The starting design is a 122-residue nanobody that sits against the strands and neighbouring loops of a DUF5629 domain-containing protein from an unclassified Pseudomonas. All structures and binding effects here are computed, not measured, and may be mistaken.

Target: MTQTLLTTIPTSDMLVIDGLYTFDFRLEDQHLHITTTEGREEKRWNFDLQQLQAATFDEASQSWTLTDGTGEHRLVCMNGATGNNNDEDEADDDA

Starting nanobody: QVQLQESGGGLVQAGGSLRLSCAASGNTFGIRISGWYRQAPGKEREFVASIFRSGDLEYADSVKGRFTISRDNAKNTVYLQMNSLKPEDTAVYYCAVRARVSPYSERSEAYWGQGTQVTVSS

This is the structural model for those sequences.
Amino acid sequence: MTQTLLTTIPTSDMLVIDGLYTFDFRLEDQHLHITTTEGREEKRWNFDLQQLQAATFDEASQSWTLTDGTGEHRLVCMNGATGNNNDEDEADDDA
Amino acid sequence: QVQLQESGGGLVQAGGSLRLSCAASGNTFGIRISGWYRQAPGKEREFVASIFRSGDLEYADSVKGRFTISRDNAKNTVYLQMNSLKPEDTAVYYCAVRARVSPYSERSEAYWGQGTQVTVSS
Repeated sequence: MTQTLLTTIPTSDMLVIDGLYTFDFRLEDQHLHITTTEGREEKRWNFDLQQLQAATFDEASQSWTLTDGTGEHRLVCMNGATGNNNDEDEADDDA
Repeated sequence: QVQLQESGGGLVQAGGSLRLSCAASGNTFGIRISGWYRQAPGKEREFVASIFRSGDLEYADSVKGRFTISRDNAKNTVYLQMNSLKPEDTAVYYCAVRARVSPYSERSEAYWGQGTQVTVSS
């Protein structure tokens, strides 16, 4: 039942970082890379393993707080599994 | 690898409606989430709406109650119904998905369409 950012990111479908929604993120070799396209320039965040492990979850806001070289950030991890379980196999019915 | 094509943009009077379509082709079974973003000239690209594979929906506050996202899985097409349009809705609207890079990969990436112009006149 232990939730960590490292176990949460792989099942996330969309991130909101500092209020900015994005589909552009990846977790490679325990490094999280997030990109948004804002105005005329791309914004990027990178978090290494130590930074990801230091992240704390805030129950009141349902968000993670983590830091990098630019300061503290708020991260919301969203996925569709929390709505309903329509992915539950109703049957292996593909026959 | 997913290719996206938007359509349905155009010029419409304030208070009017438009429906945007986003047809997906390629590895569409790997799509985890589909959505719309928009960018007005000289402004930042902003989130509009998304539909998760589960059917769950998310909307930006600025469009709630006016815009509806929906999906037709048989056609691999996502729609954005835009009602009660305002001049501030004028933008290029981009379709985007996040999908697995291959059928057996756990990695996913974002794929974007080229955009469709929506212009709302007063």

Numbering runs sequentially along each chain and follows no antibody scheme. The nanobody's Ile33, Tyr37, Ala96, Arg98 and Ala110 surround target Phe23, while its Ile33, Phe47 and Glu58 meet target Met14. Of its three binding loops, CDR1 forms a salt bridge with target Asp13, CDR2 lies along target Met78 to Gly80, and CDR3 hydrogen-bonds to the target backbone.

## Isoleucine at 98

Changing arginine 98 to isoleucine is predicted to make the nanobody bind far less avidly than its parent sequence, the starting design. This CDR3 arginine rests against target Phe23 and Phe25 and hydrogen-bonds to the backbone of both. Isoleucine's side chain cannot make those bonds, and no reliable pose emerges.

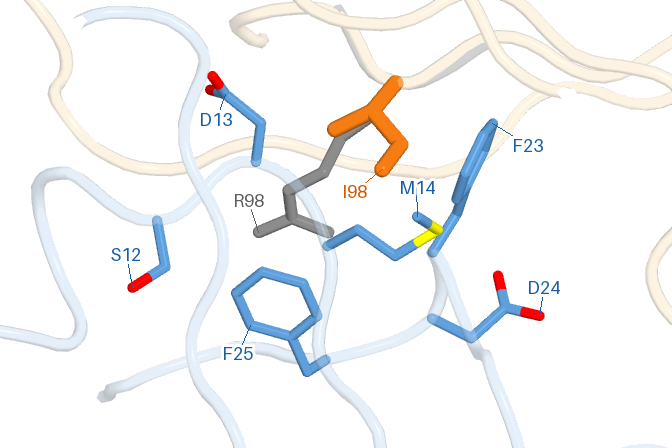
Arginine 98 (gray) to isoleucine (orange), overlaid on the parent pose, with target residues including Phe23 and Phe25 in blue. Only one of the repeated predictions is pictured each time, with dashes for its possible hydrogen bonds; a bond that most other predictions lack is treated as absent in the text.

## Alanine at 98

The arginine 98 to alanine variant is expected to show much weaker binding than the parent sequence. It also lacks a convincing pose, probably because a methyl group replaces neither arginine's reach nor its hydrogen bonds.

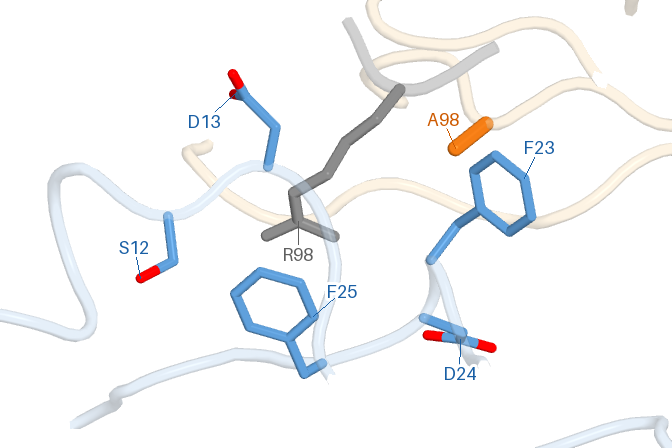
Arginine 98 to alanine, with target Asp13, Phe23 and Phe25.

## Methionine at 58

The glutamate 58 to methionine candidate is predicted to underperform the parent sequence. This CDR2 glutamate lies against target Met14 and Met78, seemingly good company for another methionine, but the candidate's placement is too uncertain to explain the loss.

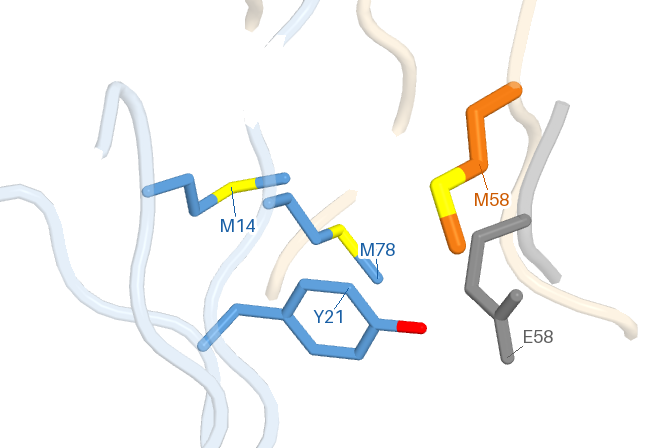
Glutamate 58 to methionine, with target Met14, Tyr21 and Met78.

## Threonine at 58, tyrosine at 108

The mutant combining glutamate 58 to threonine with serine 108 to tyrosine is predicted to bind more avidly than the parent sequence. Thr58 only grazes target Met78, and Tyr108 in CDR3 brushes target Phe25 as serine did. Framework Tyr37 gains a hydrogen bond to the backbone of target Tyr21. Removing a charge beside nonpolar residues may help, but neither substitution can be credited alone. Both carry forward.

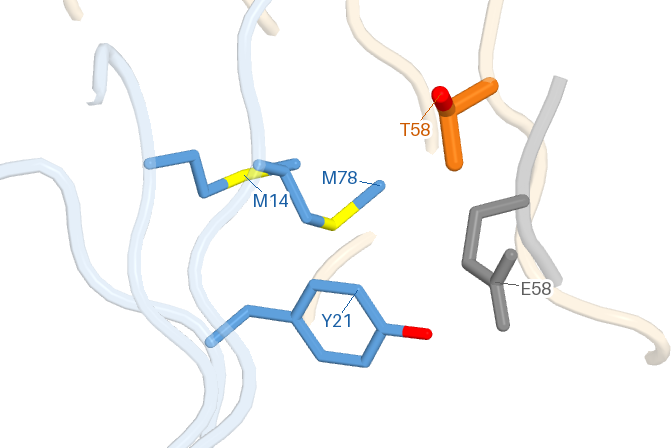
Glutamate 58 to threonine, with target Met14, Tyr21 and Met78.

## Asparagine at 56, tyrosine at 96

The variant pairing aspartate 56 to asparagine with alanine 96 to tyrosine is expected to bind more weakly than the parent sequence. In CDR2, Asn56 gains a hydrogen bond to the backbone of target Gly80 but leaves target Asn84. In CDR3, Tyr96 still meets target Phe23. The pose shifts, and binder Arg98 loses contact with target Asp13. Tyrosine's bulk may be responsible, though the two effects cannot be separated.

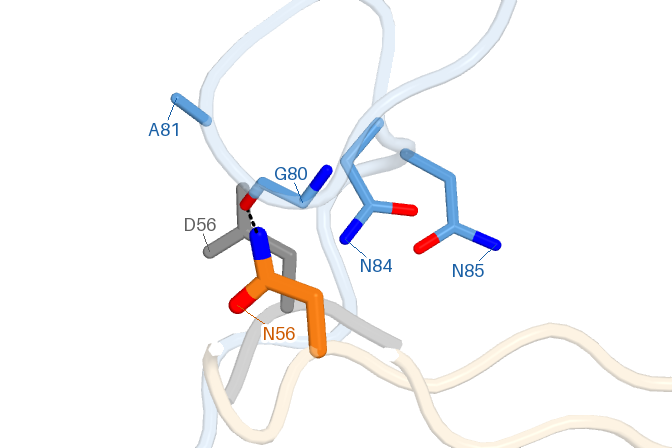
Aspartate 56 to asparagine, with target Gly80 and Asn84.

## Valine at 58

Threonine 58 to valine is predicted to outperform the parent sequence. The nanobody shifts, and a glancing contact with target Met78 gives way to packing against target Met14. Valine keeps threonine's shape while swapping its hydroxyl for a methyl. Given methionine's result, the site appears to prefer a side chain that is compact as well as nonpolar. Val58 is kept.

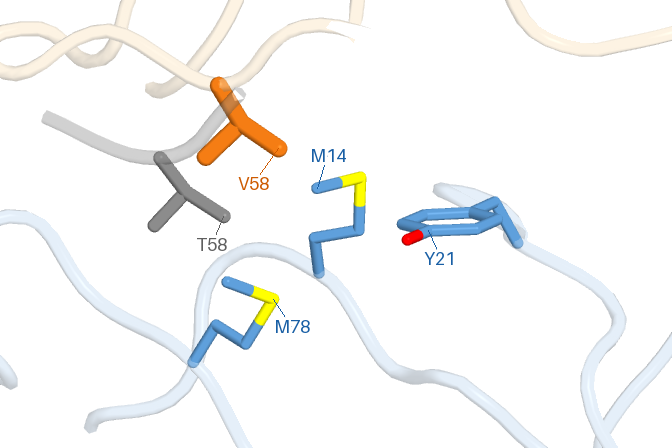
Threonine 58 to valine, with target Met14, Tyr21 and Met78.

## Asparagine at 110

The alanine 110 to asparagine mutant is computed to bind far less avidly than the parent sequence. This CDR3 alanine fits against target Phe23 and Asp24. With asparagine there is no dependable pose, perhaps because a larger, polar group is hard to accommodate.

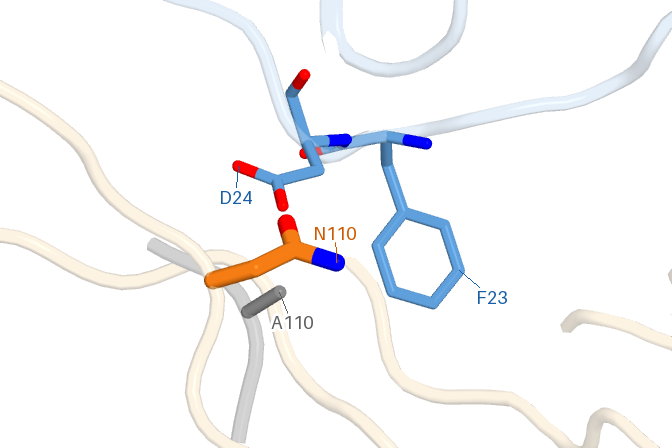
Alanine 110 to asparagine, with target Phe23 and Asp24.

## Tryptophan at 35, tyrosine at 54

Together, glycine 35 to tryptophan and serine 54 to tyrosine are predicted to give much weaker binding than the parent sequence. Trp35 in CDR1 presses on target Phe23, which glycine hardly reached, while Tyr54 in CDR2 gives up serine's hydrogen bond to the backbone of target Gly80. The pose moves: binder Phe47 trades target Met14 for Phe23, and binder Ala96 and Arg98 lose target Phe23 and Asp13, respectively. Either substitution could be responsible.

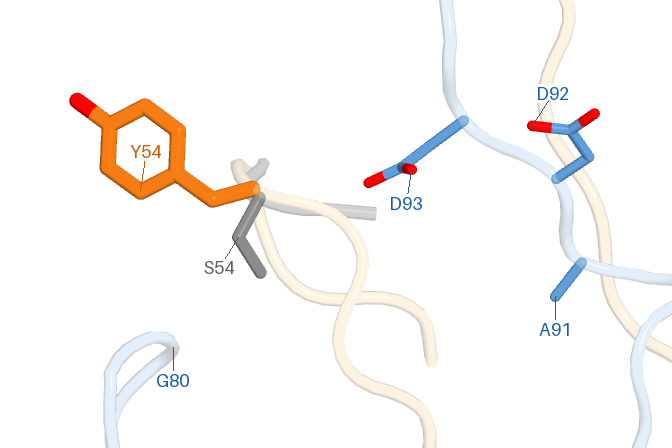
Serine 54 to tyrosine, with target Gly80, Ala91 and Asp92.

## Arginine at 56

The aspartate 56 to arginine candidate is expected to outperform the parent sequence. Arginine keeps the contact with target Gly80, reaches target Thr82 and hydrogen-bonds to the backbone of target Asn79. Its length and hydrogen-bond donors likely suit this loop, and its positive charge may complement the acidic target. Arg56 joins the parent sequence.

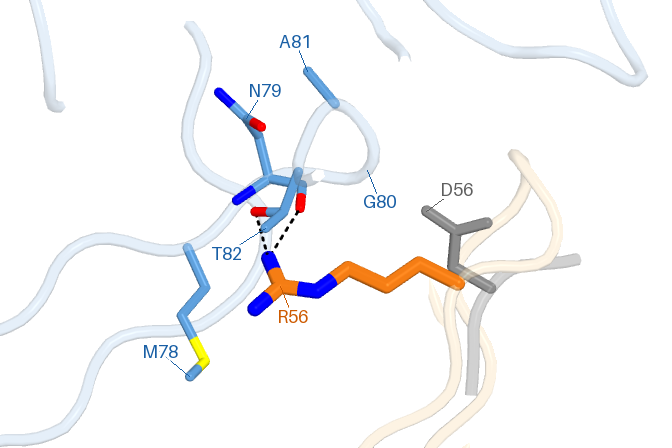
Aspartate 56 to arginine, with target Asn79, Gly80 and Thr82.

## Alanine at 50

The serine 50 to alanine mutant is predicted to bind about as well as the parent sequence. Either residue at this CDR2 position only skims target Met14 and Phe23, so the hydroxyl seems dispensable, although binder Tyr37 loses its contact with target Phe23. Serine stays.

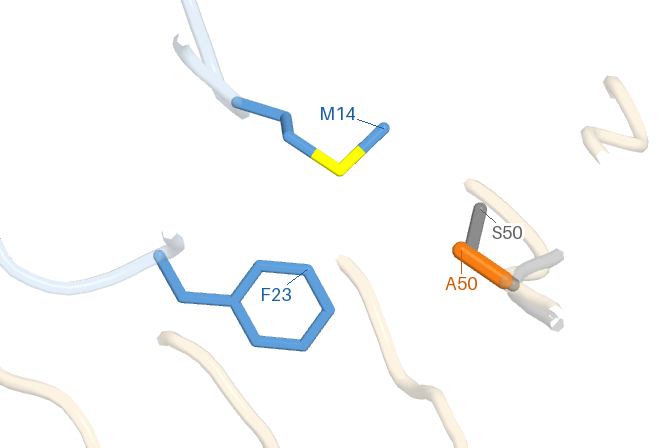
Serine 50 to alanine, with target Met14 and Phe23.

## Tyrosine at 32

The arginine 32 to tyrosine variant is expected to bind much more weakly than the parent sequence. The CDR1 salt bridge to target Asp13 disappears, leaving only a faint contact. Binder Arg56 gains a salt bridge with target Asp87, but this apparently cannot compensate.

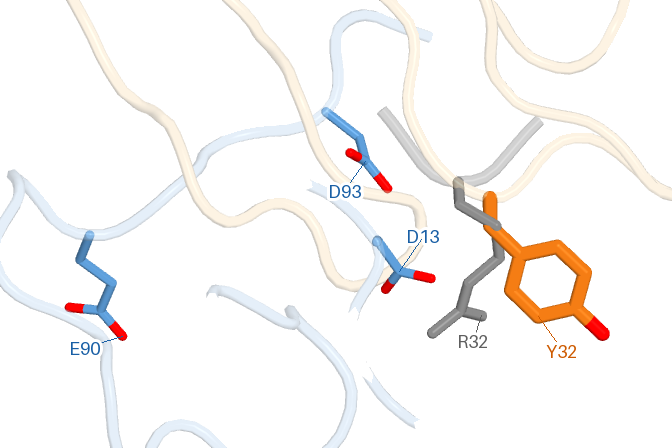
Arginine 32 to tyrosine, with target Asp13, Glu90 and Asp93.

## Phenylalanine at 35

Glycine 35 to phenylalanine is predicted to fall far short of the parent sequence. The ring reaches target Met14 and Phe23, binder Trp112 also meets target Phe23, and the framework gains hydrogen bonds to target Glu38 and Gly39. However, binder Ile33 loses target Phe23, and binder Phe47 loses target Met14. The added bulk seems to displace packing that matters more than the new contacts.

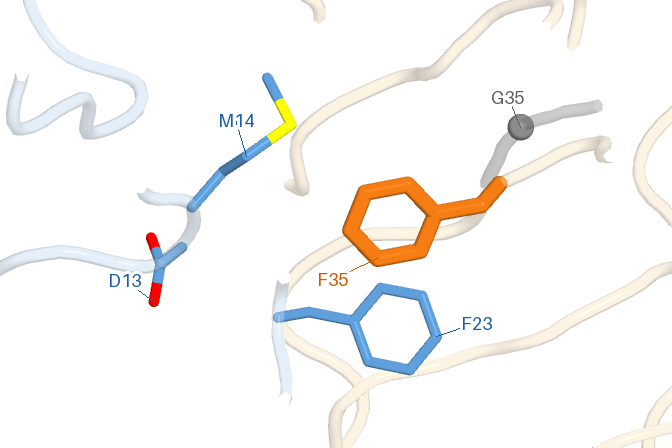
Glycine 35 to phenylalanine, with target Asp13, Met14 and Phe23.

## Tyrosine at 98

The arginine 98 to tyrosine mutant is computed to bind far less avidly than the parent sequence. An aromatic ring might seem suited to target Phe23 and Phe25, yet no trustworthy pose results. As with isoleucine and alanine, losing arginine's hydrogen bonds to the target backbone is a likely cause.

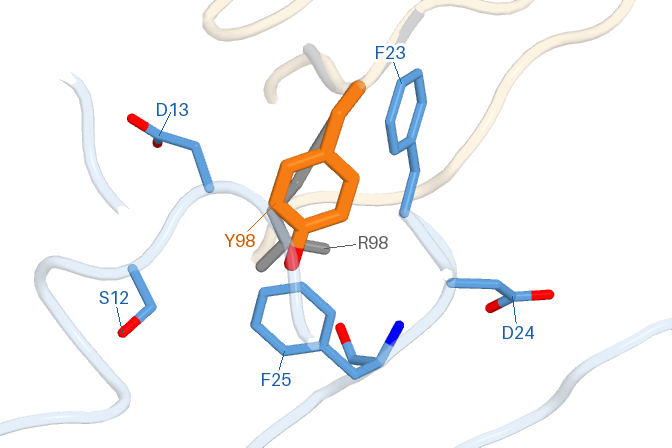
Arginine 98 to tyrosine, overlaid on the parent pose, with target Phe23 and Phe25.

## Aspartate at 35

The glycine 35 to aspartate variant is expected to show much weaker binding than the parent sequence. Glycine sits at the edge of target Phe23, and a charge beside that nonpolar ring is plausibly costly. The candidate has no well-defined pose to confirm this.

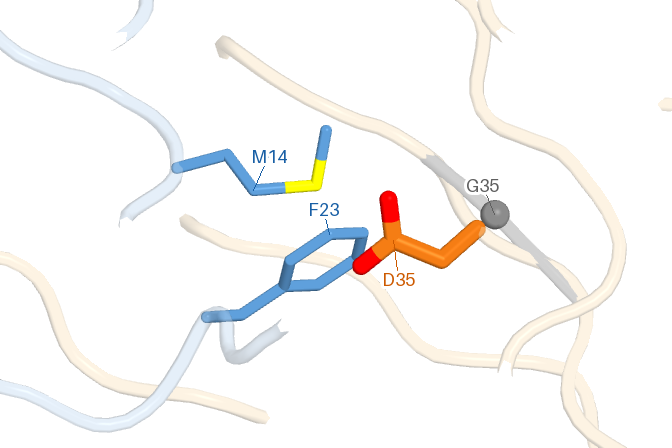
Glycine 35 to aspartate, overlaid on the parent pose, with target Met14 and Phe23.

## Arginine at 33

Isoleucine 33 to arginine is predicted to underperform the parent sequence by a wide margin. This CDR1 isoleucine nestles against target Asp13, Met14 and Phe23. Arginine could in principle pair with the aspartate, but the candidate cannot be placed reliably, suggesting that nonpolar packing matters more here.

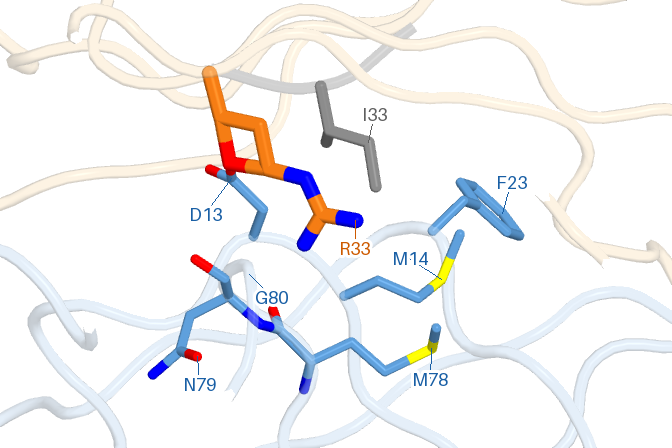
Isoleucine 33 to arginine, with target Asp13, Met14 and Phe23.

## Serine at 107

The arginine 107 to serine mutant is predicted to bind much as the parent sequence does. CDR3 loses its salt bridge with target Glu28, and serine makes no lasting contact. That bridge seems to add little, perhaps because water competes for both charges. Arginine stays.

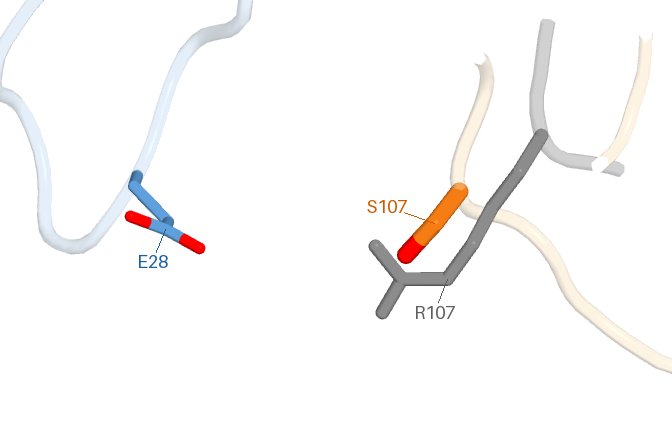
Arginine 107 to serine, with target Glu28.

## Aspartate at 54

The serine 54 to aspartate variant is expected to bind more weakly than the parent sequence. Aspartate still touches target Gly80 but loses the hydrogen bond to its backbone, probably because a carboxylate cannot donate one. Binder Arg56 also loses target Gly80, and binder Tyr37 loses target Phe23.

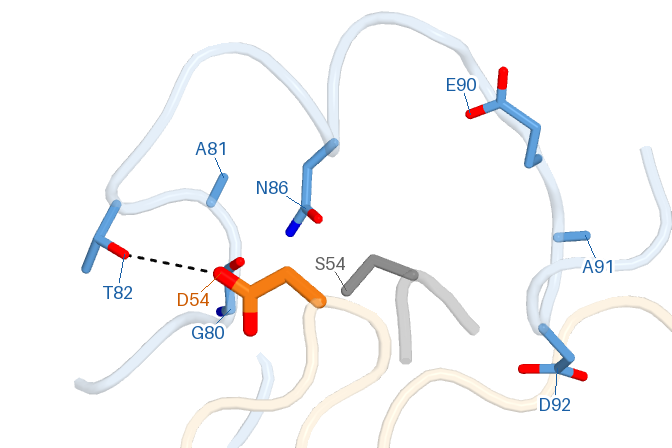
Serine 54 to aspartate, with target Gly80, Glu90 and Asp92.

## The resulting design

The best design carries glutamate 58 to valine (by way of threonine), serine 108 to tyrosine and aspartate 56 to arginine. It is predicted to bind far better than the starting design, with moderate confidence in the modelled interface.

Final nanobody: QVQLQESGGGLVQAGGSLRLSCAASGNTFGIRISGWYRQAPGKEREFVASIFRSGRLVYADSVKGRFTISRDNAKNTVYLQMNSLKPEDTAVYYCAVRARVSPYSERYEAYWGQGTQVTVSS

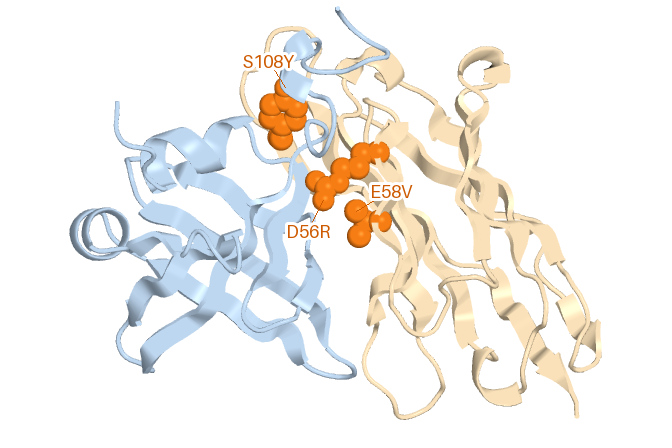
The final complex, with the target pale blue, the nanobody pale orange and its substituted side chains Arg56, Val58 and Tyr108 as orange spheres.

The predictions favor a binder that surrounds target Met14 and Phe23 with close-fitting nonpolar groups: Ile33, the framework rings of Tyr37 and Phe47, and a compact Val58. They also favor keeping binder Gly35, Ala110 and, less certainly, Ala96 small.

Around that patch, the preferred polar contacts are a salt bridge from binder Arg32 to target Asp13 and hydrogen bonds to the target backbone from binder Arg98, Ser54 and Arg56. Binder positions 50 and 107 look more tolerant, and the separate contribution of Tyr108 is unknown. The changes to avoid in the binder are replacing Arg98 or Arg32, putting charge at 33 or 35, losing the hydrogen bond at 54, and adding bulk that gains contacts at the expense of existing packing.